# Editing a minibinder against UPF0235 protein IPK66_06805

The target is UPF0235 protein IPK66_06805 from Rhodospirillales.

Target sequence: MPFTLAADGVRVYLRVTPRARRAGIDGLKDDPDGVRFKVAVTAAAEDGKANAAVLALLAREWHLAKSDLAIIAGAGSRNKTIRIAGEGPDVLAALIHWSTARGLLGGLQDKRDG

Starting binder: SELSPGERERRRREERERIRNEIRTIKIMLRQVLDRLERGGGRLSEEEIEALRMMERALRKALRIAERELRQV

In silico complex, binder last:
């Protein structure tokens, strides 16, 4: 899954595409270090613009307060880690429901290469 | 509104099937978490057990939400 429980809430793993034609969460990407949400933003990569757009998109899509979201790794990288503050099981339940309702979780992501 | 009765019924049937697939997926994930807790015994750290218990709670909550939506379609 592209998210895990942590002591400070839930960690979410992203692969970000800046300067996209449309913003959105477009599926999953299978990276060597795990699965990531594919996230597109229209903002440029410079000066934190893409980072701000990513946080705004996630807050809107998942109905979260923006103050509960932070980039905790990969601020200068397309591979980013987001912390969502809050009650871990409640945040996880929301993400699991959001993801499964869109067909993103389940058997499609059970296999790993090698 | 603009949909015919047959089209509206077909859309409801499709929505129910999507929710049933979601429920099936959540139940598989829940079974995997429960199996890990059962098989873990002394091999799991306290931190690992706590993480699995919190994942179990999250999955059960997601399941309740999906089951409620299914009843309302």
């Amino acid at each position: 899954m592209p998210f895990t429980l942590a002591a400070d809430g839930v960690r979410v793993y992203l692969r970000v595409t800046p300067r996209a034609r449309r913003a959105g969460i477009d599926g999953l990407k299978d990276d060597p270090d795990g699965v990531r949400f594919k996230v597109a933003v229209t903002a440029a990569a410079e000066d934190g613009k893409a980072n701000a757009a990513v946080l705004a998109l996630l807050a809107r899509e998942w109905h979260l307060a923006k103050s509960d979201l932070a980039i905790i790794a990969g601020a200068g990288s397309r591979n980013k880690t987001i912390r969502i503050a809050g009650e871990g099981p409640d945040v996880l339940a929301a993400l699991i429901h959001w993801s499964t309702a869109r067909g993103l979780l389940g058997g499609l992501q059970d296999k790993r290469d090698g | 509104s603009e949909l015919s009765p047959g089209e509206r019924e077909r859309r409801r049937r499709e929505e129910r099937e999507r929710i049933r697939n979601e429920i099936r997926t959540i139940k598989i994930m829940l079974r995997q978490v429960l199996d890990r807790l059962e098989r873990g015994g002394g091999r799991l750290s306290e931190e690992e057990i706590e993480a699995l218990r919190m994942m179990e709670r999250a999955l059960r909550k997601a399941l309740r939400i999906a089951e409620r939506e299914l009843r309302q379609v």

All structures and binding effects described here are predicted by computation, not measured in a laboratory.

## Lys61 to Ser

Lys61, on the binder's second helix, forms a salt bridge with target Asp90 and rests against Ala93. Is Lys61 to Ser expected to enhance or reduce affinity?

Result: It is expected to reduce it, and the variant has no reliable bound structure. Serine is short and uncharged, so losing the salt bridge is the likely cause. Lys61 stays.

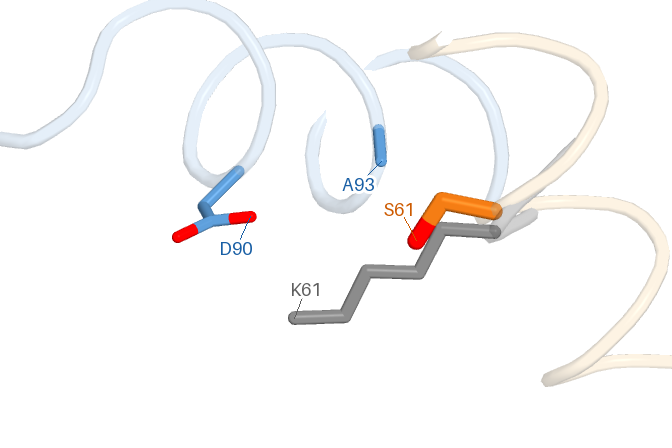
Lys61 to Ser beside target Asp90 and Ala93, with the old side chain gray, the new one orange and target residues blue. These views use one predicted model apiece and draw its polar contacts as dashes; a bond that most other predictions lack is treated as absent in the text.

## Thr25 to Tyr

Thr25, on the binder's first helix, lies against target Thr100 and Gly106. What happens to binding with tyrosine here?

Result: Predicted binding falls sharply, and the binder cannot be placed with confidence. The aromatic ring is probably too large for the space threonine occupies. Thr25 stays.

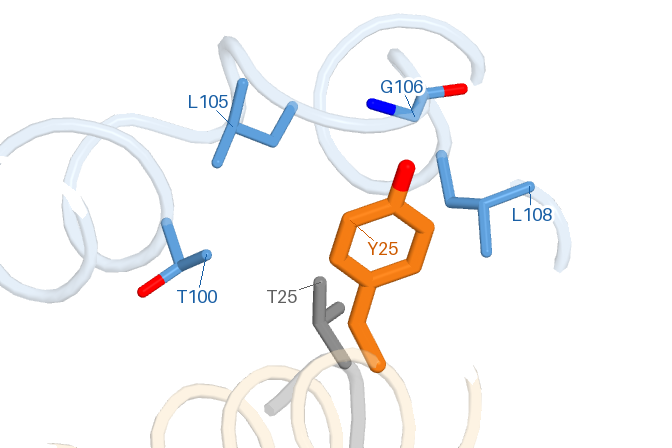
Thr25 to Tyr, with target Thr100, Leu105, Gly106 and Leu108.

## Ala62 to Leu

Ala62, on the binder's second helix, touches target Ile96. Does Ala62 to Leu affect how the binder holds the target?

Result: It doesn't appear to change predicted strength, though the binder shifts. Leu62 meets target Leu92 and Ala93, while binder Ile28 gains target Gln109 and binder Met29 gains target Phe3 and Ile96. Binder Glu22 loses its hydrogen bond to Thr100 and its contact with Ala101, and binder Met54 leaves Pro89. These gains and losses seem to cancel, and Ala62 stays.

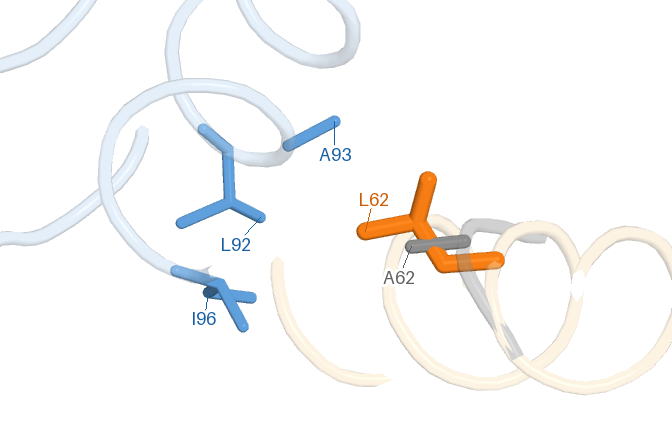
Ala62 to Leu near target Leu92, Ala93 and Ile96, with the old binder laid onto the new pose.

## Arg71 to Glu

Arg71, near the end of the binder's second helix, has no steady contact with the target. Should Arg71 to Glu raise or lower affinity?

Result: It is expected to raise it, and the edit is carried forward. Glu71 makes no steady contact either, and binder Met29 loses touch with target Met1, so contacts do not explain the gain. Reducing the positive charge of this arginine-rich binder may help.

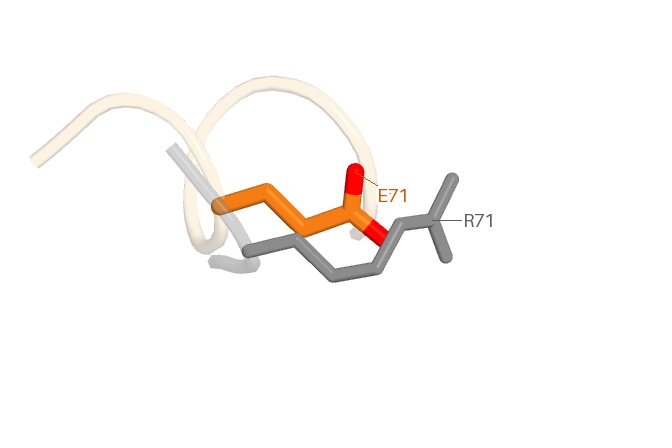
Arg71 to Glu, with no target residue close enough to be drawn.

## Gln32 to Arg

Gln32, on the binder's first helix, also lacks a steady target contact. What happens to binding in the Gln32 to Arg variant?

Result: It is predicted to go down. Arg32 only grazes target Leu108, and binder Met29 regains target Met1. These contacts do not account for the loss, though the added positive charge might. Gln32 stays.

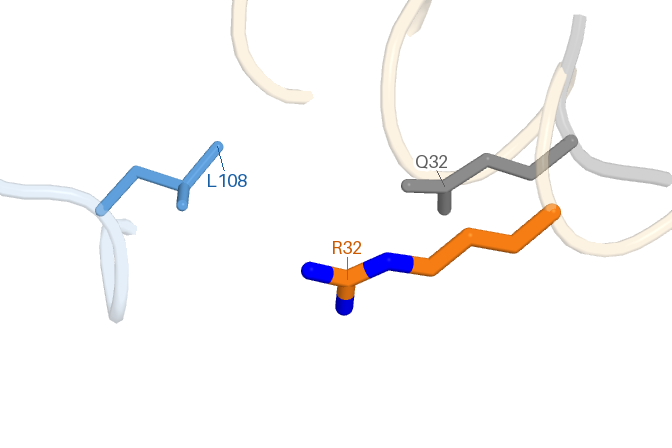
Gln32 to Arg beside target Leu108.

## Arg57 to Glu

Arg57, on the binder's second helix, leans on target Pro89. Does Arg57 to Glu make a difference to binding?

Result: It seems to: predicted binding improves, and Glu57 joins Glu71 in the best design so far. Glu57 still leans on Pro89, while binder Lys61 loses its contact with target Ala93. With no new contact to credit, the benefit may come from charge, perhaps through pairing with Lys61 one helical turn away.

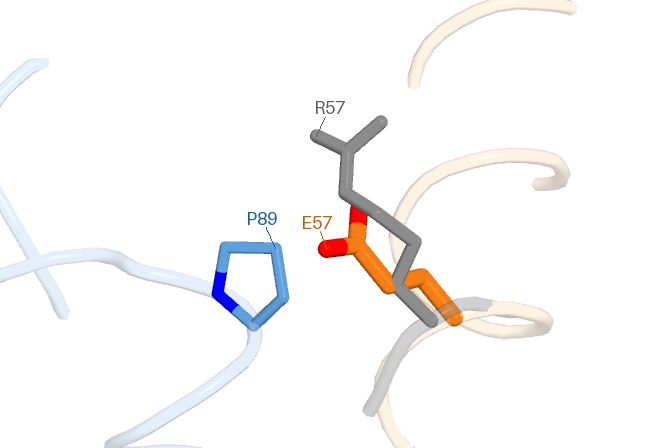
Arg57 to Glu beside target Pro89.

## Glu57 to Pro

The binder's Glu57 now sits against target Pro89. Is Glu57 to Pro expected to enhance or reduce affinity?

Result: A large reduction is expected, and no dependable complex emerges. Proline lacks the backbone hydrogen needed for helical bonding, so it probably distorts a helix that carries much of the interface. Glu57 stays.

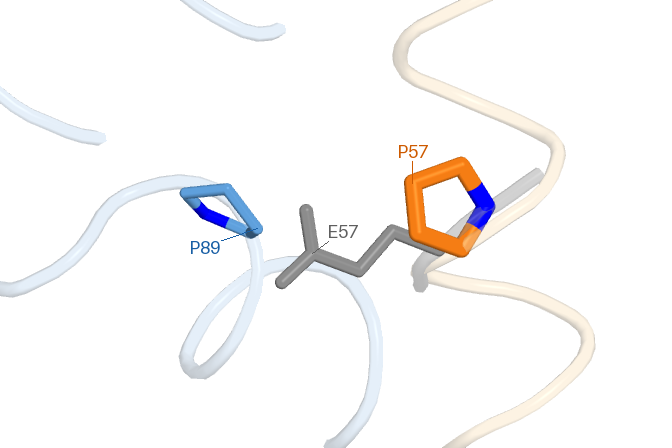
Glu57 to Pro beside target Pro89.

## Ala58 to Gly

Ala58, on the binder's second helix, nestles among target Pro89, Leu92 and Ala93. What happens to binding with glycine here?

Result: Predicted binding stays about the same. Gly58 only brushes those three residues and Ile96, which suggests that alanine's methyl group is dispensable despite its snug fit. With no gain, Ala58 stays.

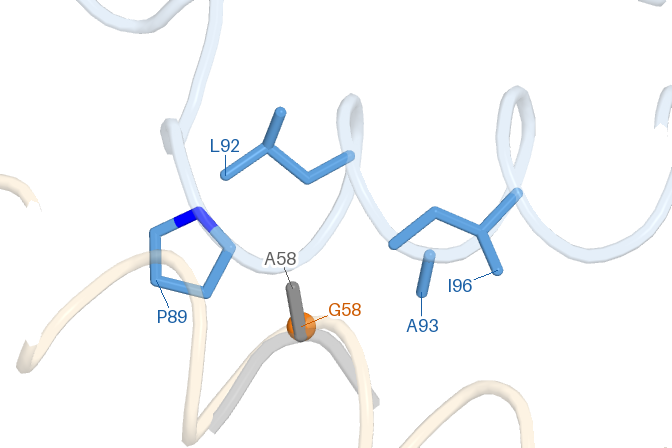
Ala58 to Gly, with target Pro89, Leu92, Ala93 and Ile96.

## Glu22 to Gln

Glu22, on the binder's first helix, hydrogen-bonds to target His97 and Thr100 and lies against Thr100 and Ala101. Does Glu22 to Gln affect binding?

Result: It seems to: predicted binding improves greatly, and Gln22 is carried forward. It keeps the Thr100 and Ala101 interactions and now hydrogen-bonds to the backbone of His97. Binder Ile26 also reaches Thr100, and binder Lys61 regains Ala93. The likely reason is that an amide can donate a hydrogen bond to a backbone carbonyl, which a charged carboxylate cannot. It also costs less to shield from water.

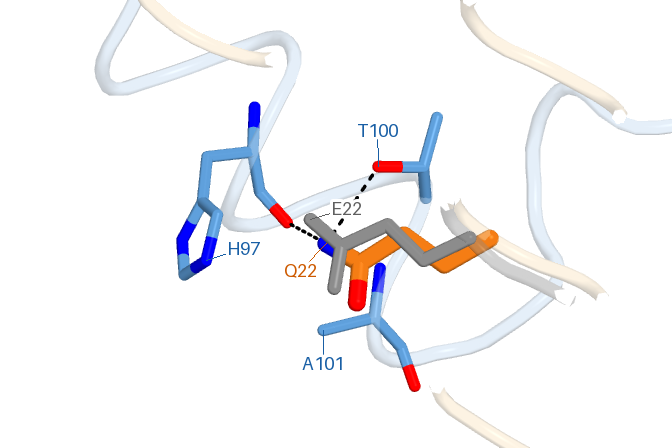
Glu22 to Gln, with target His97, Thr100 and Ala101.

## Glu57 to Gly

In the best design so far, Glu57 still touches target Pro89. Should Glu57 to Gly raise or lower affinity?

Result: It is expected to lower it. Gly57 has no steady target contact, and binder Ala62 loses touch with target Ala93. Glycine removes both the negative charge and the contact with Pro89, and it may loosen the helix. Glu57 stays.

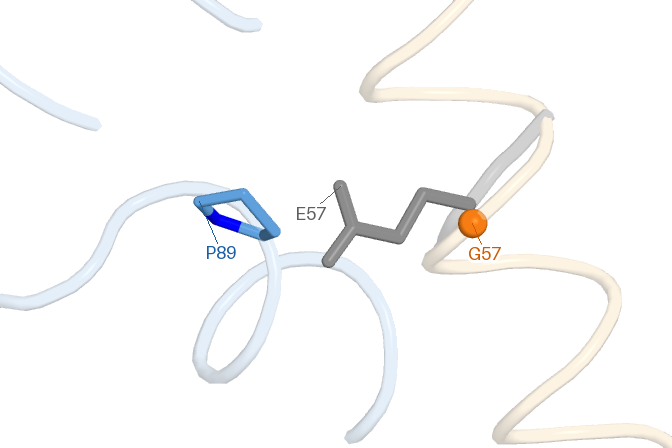
Glu57 to Gly beside target Pro89.

## Arg18 to Asn

Arg18, on the binder's first helix, makes only glancing contact with target Ala101. What happens to binding in the Arg18 to Asn variant?

Result: It is predicted to hold roughly steady. Asn18 forms a hydrogen bond to the backbone of Ala101, but at the rim of the interface this may be worth little more than a bond to water. Arg18 stays.

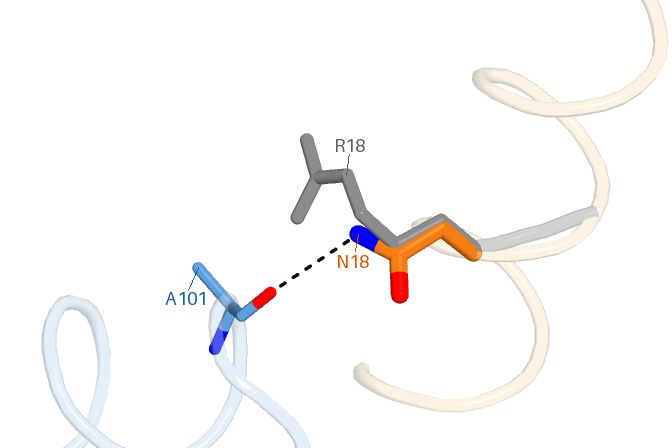
Arg18 to Asn beside target Ala101.

## Glu69 to Asp

Glu69, late in the binder's second helix, hydrogen-bonds to target His97. Does Glu69 to Asp alter binding?

Result: It doesn't appear to, as predicted binding is about the same. Asp69 keeps the hydrogen bond, so the shorter acid evidently has enough reach. Glu69 stays.

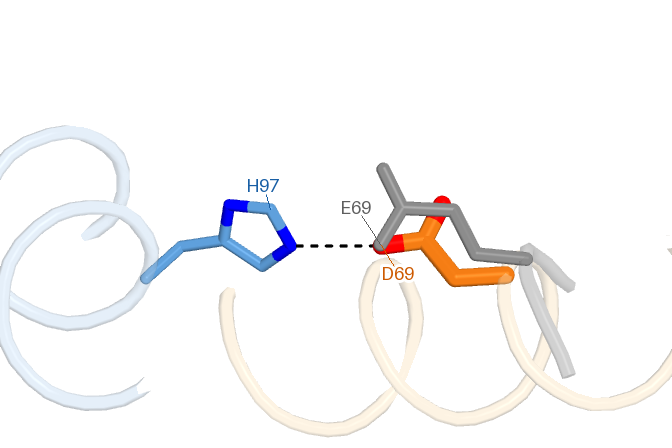
Glu69 to Asp beside target His97.

## Gln22 to Met

The binder's Gln22 hydrogen-bonds to target Thr100 and the His97 backbone, and rests on Thr100 and Ala101. Is Gln22 to Met expected to enhance or reduce affinity?

Result: It is expected to reduce it. Met22 touches all three residues but makes neither hydrogen bond. Binder Ile26 also loses Thr100, and binder Lys61 loses Ala93. Methionine is uncharged and similar in size, so glutamine's advantage over it probably lies in hydrogen bonding. Gln22 stays.

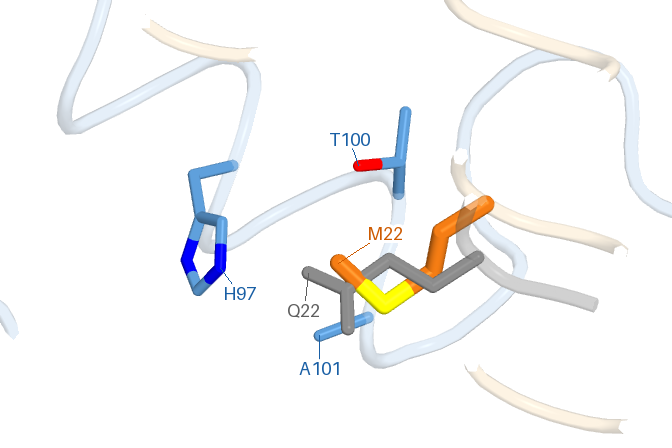
Gln22 to Met, with target His97, Thr100 and Ala101.

## Ala62 to Lys

In the best design so far, Ala62 touches target Ala93 and Ile96. What happens to binding with lysine here?

Result: Predicted binding drops steeply, leaving no trustworthy bound arrangement. Leucine was accommodated with a shift, so bulk alone is an unlikely explanation. Pressing a long, charged side chain against a nonpolar surface is the more probable cause. Ala62 stays.

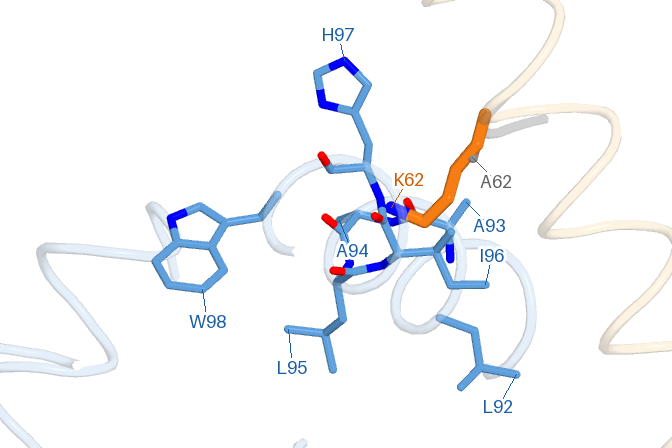
Ala62 to Lys near target Leu92 through Trp98, with the variant laid onto the earlier design's pose.

## Met29 to Glu

Met29, on the binder's first helix, lies against target Met1 and Leu105. Does Met29 to Glu affect binding?

Result: It seems to: predicted binding weakens. Glu29 keeps the contact with Met1 but loses Leu105, probably because a carboxylate is a poor match for these oily side chains. Met29 stays.

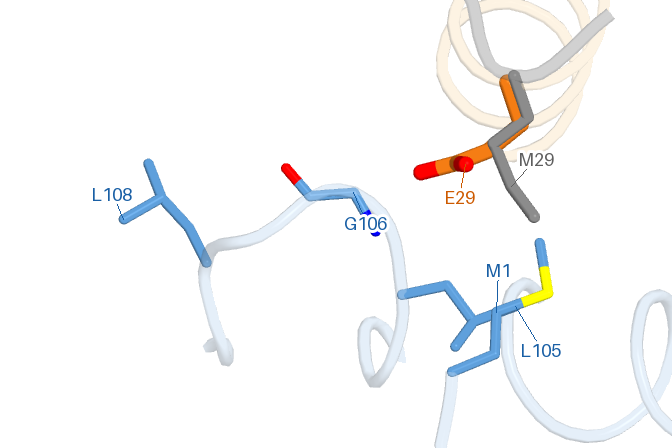
Met29 to Glu, with target Met1, Leu105, Gly106 and Leu108.

## Met54 to Leu

Met54, on the binder's second helix, covers target Leu5 and Pro89. Should Met54 to Leu raise or lower affinity?

Result: It is expected to do neither. Leu54 keeps both contacts, suggesting that either nonpolar side chain can serve. Met54 stays.

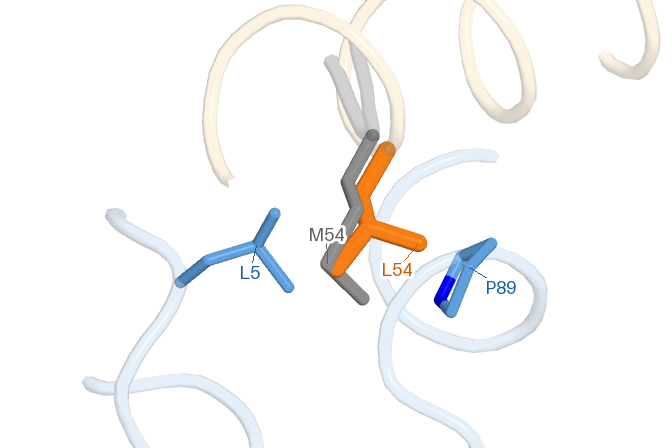
Met54 to Leu, with target Leu5 and Pro89.

## The resulting design

The best design overall carries three edits: Glu22 to Gln, Arg57 to Glu and Arg71 to Glu. It is predicted to bind far better than the starting binder, and its interface is modelled with confidence.

Final binder: SELSPGERERRRREERERIRNQIRTIKIMLRQVLDRLERGGGRLSEEEIEALRMMEEALRKALRIAERELEQV

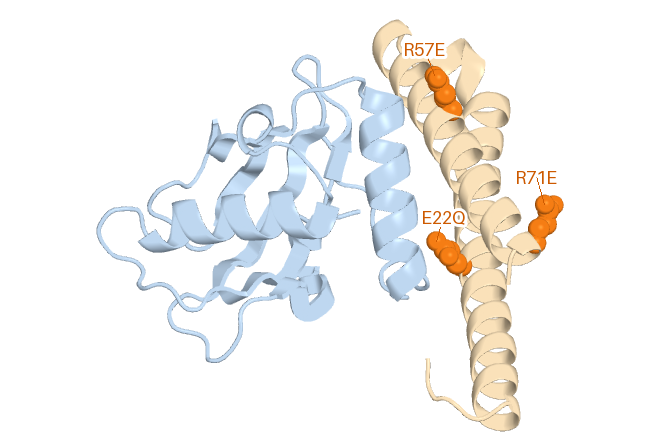
The whole final complex, with the target pale blue, the binder pale orange and the side chains that differ from the start as orange spheres.

## What this target wants from a binder

The predictions favor two binder helices laid against the target helix spanning Pro89 to Ala101, with further contacts to target Met1, Leu5 and Leu105.

On the binder's first helix, they favor glutamine at 22, bonding to target Thr100 and the His97 backbone, over glutamate or methionine. Position 25 suits a compact residue such as threonine, and 29 a nonpolar one such as methionine.

On the second helix, they favor lysine at 61 opposite target Asp90, and glutamate at 57 and 71. Either acid at 69 can bond to His97. The nonpolar face accepts methionine or leucine at 54, alanine or glycine at 58, and alanine or, with a shift, leucine at 62. Binder Ile26, Met55, Leu59 and Ile65 also contact the target but are untested.

The largest predicted losses come from tyrosine at 25, proline at 57 and lysine at 62. The predictions also argue against serine at 61, glycine at 57, glutamate at 29 and arginine at 32.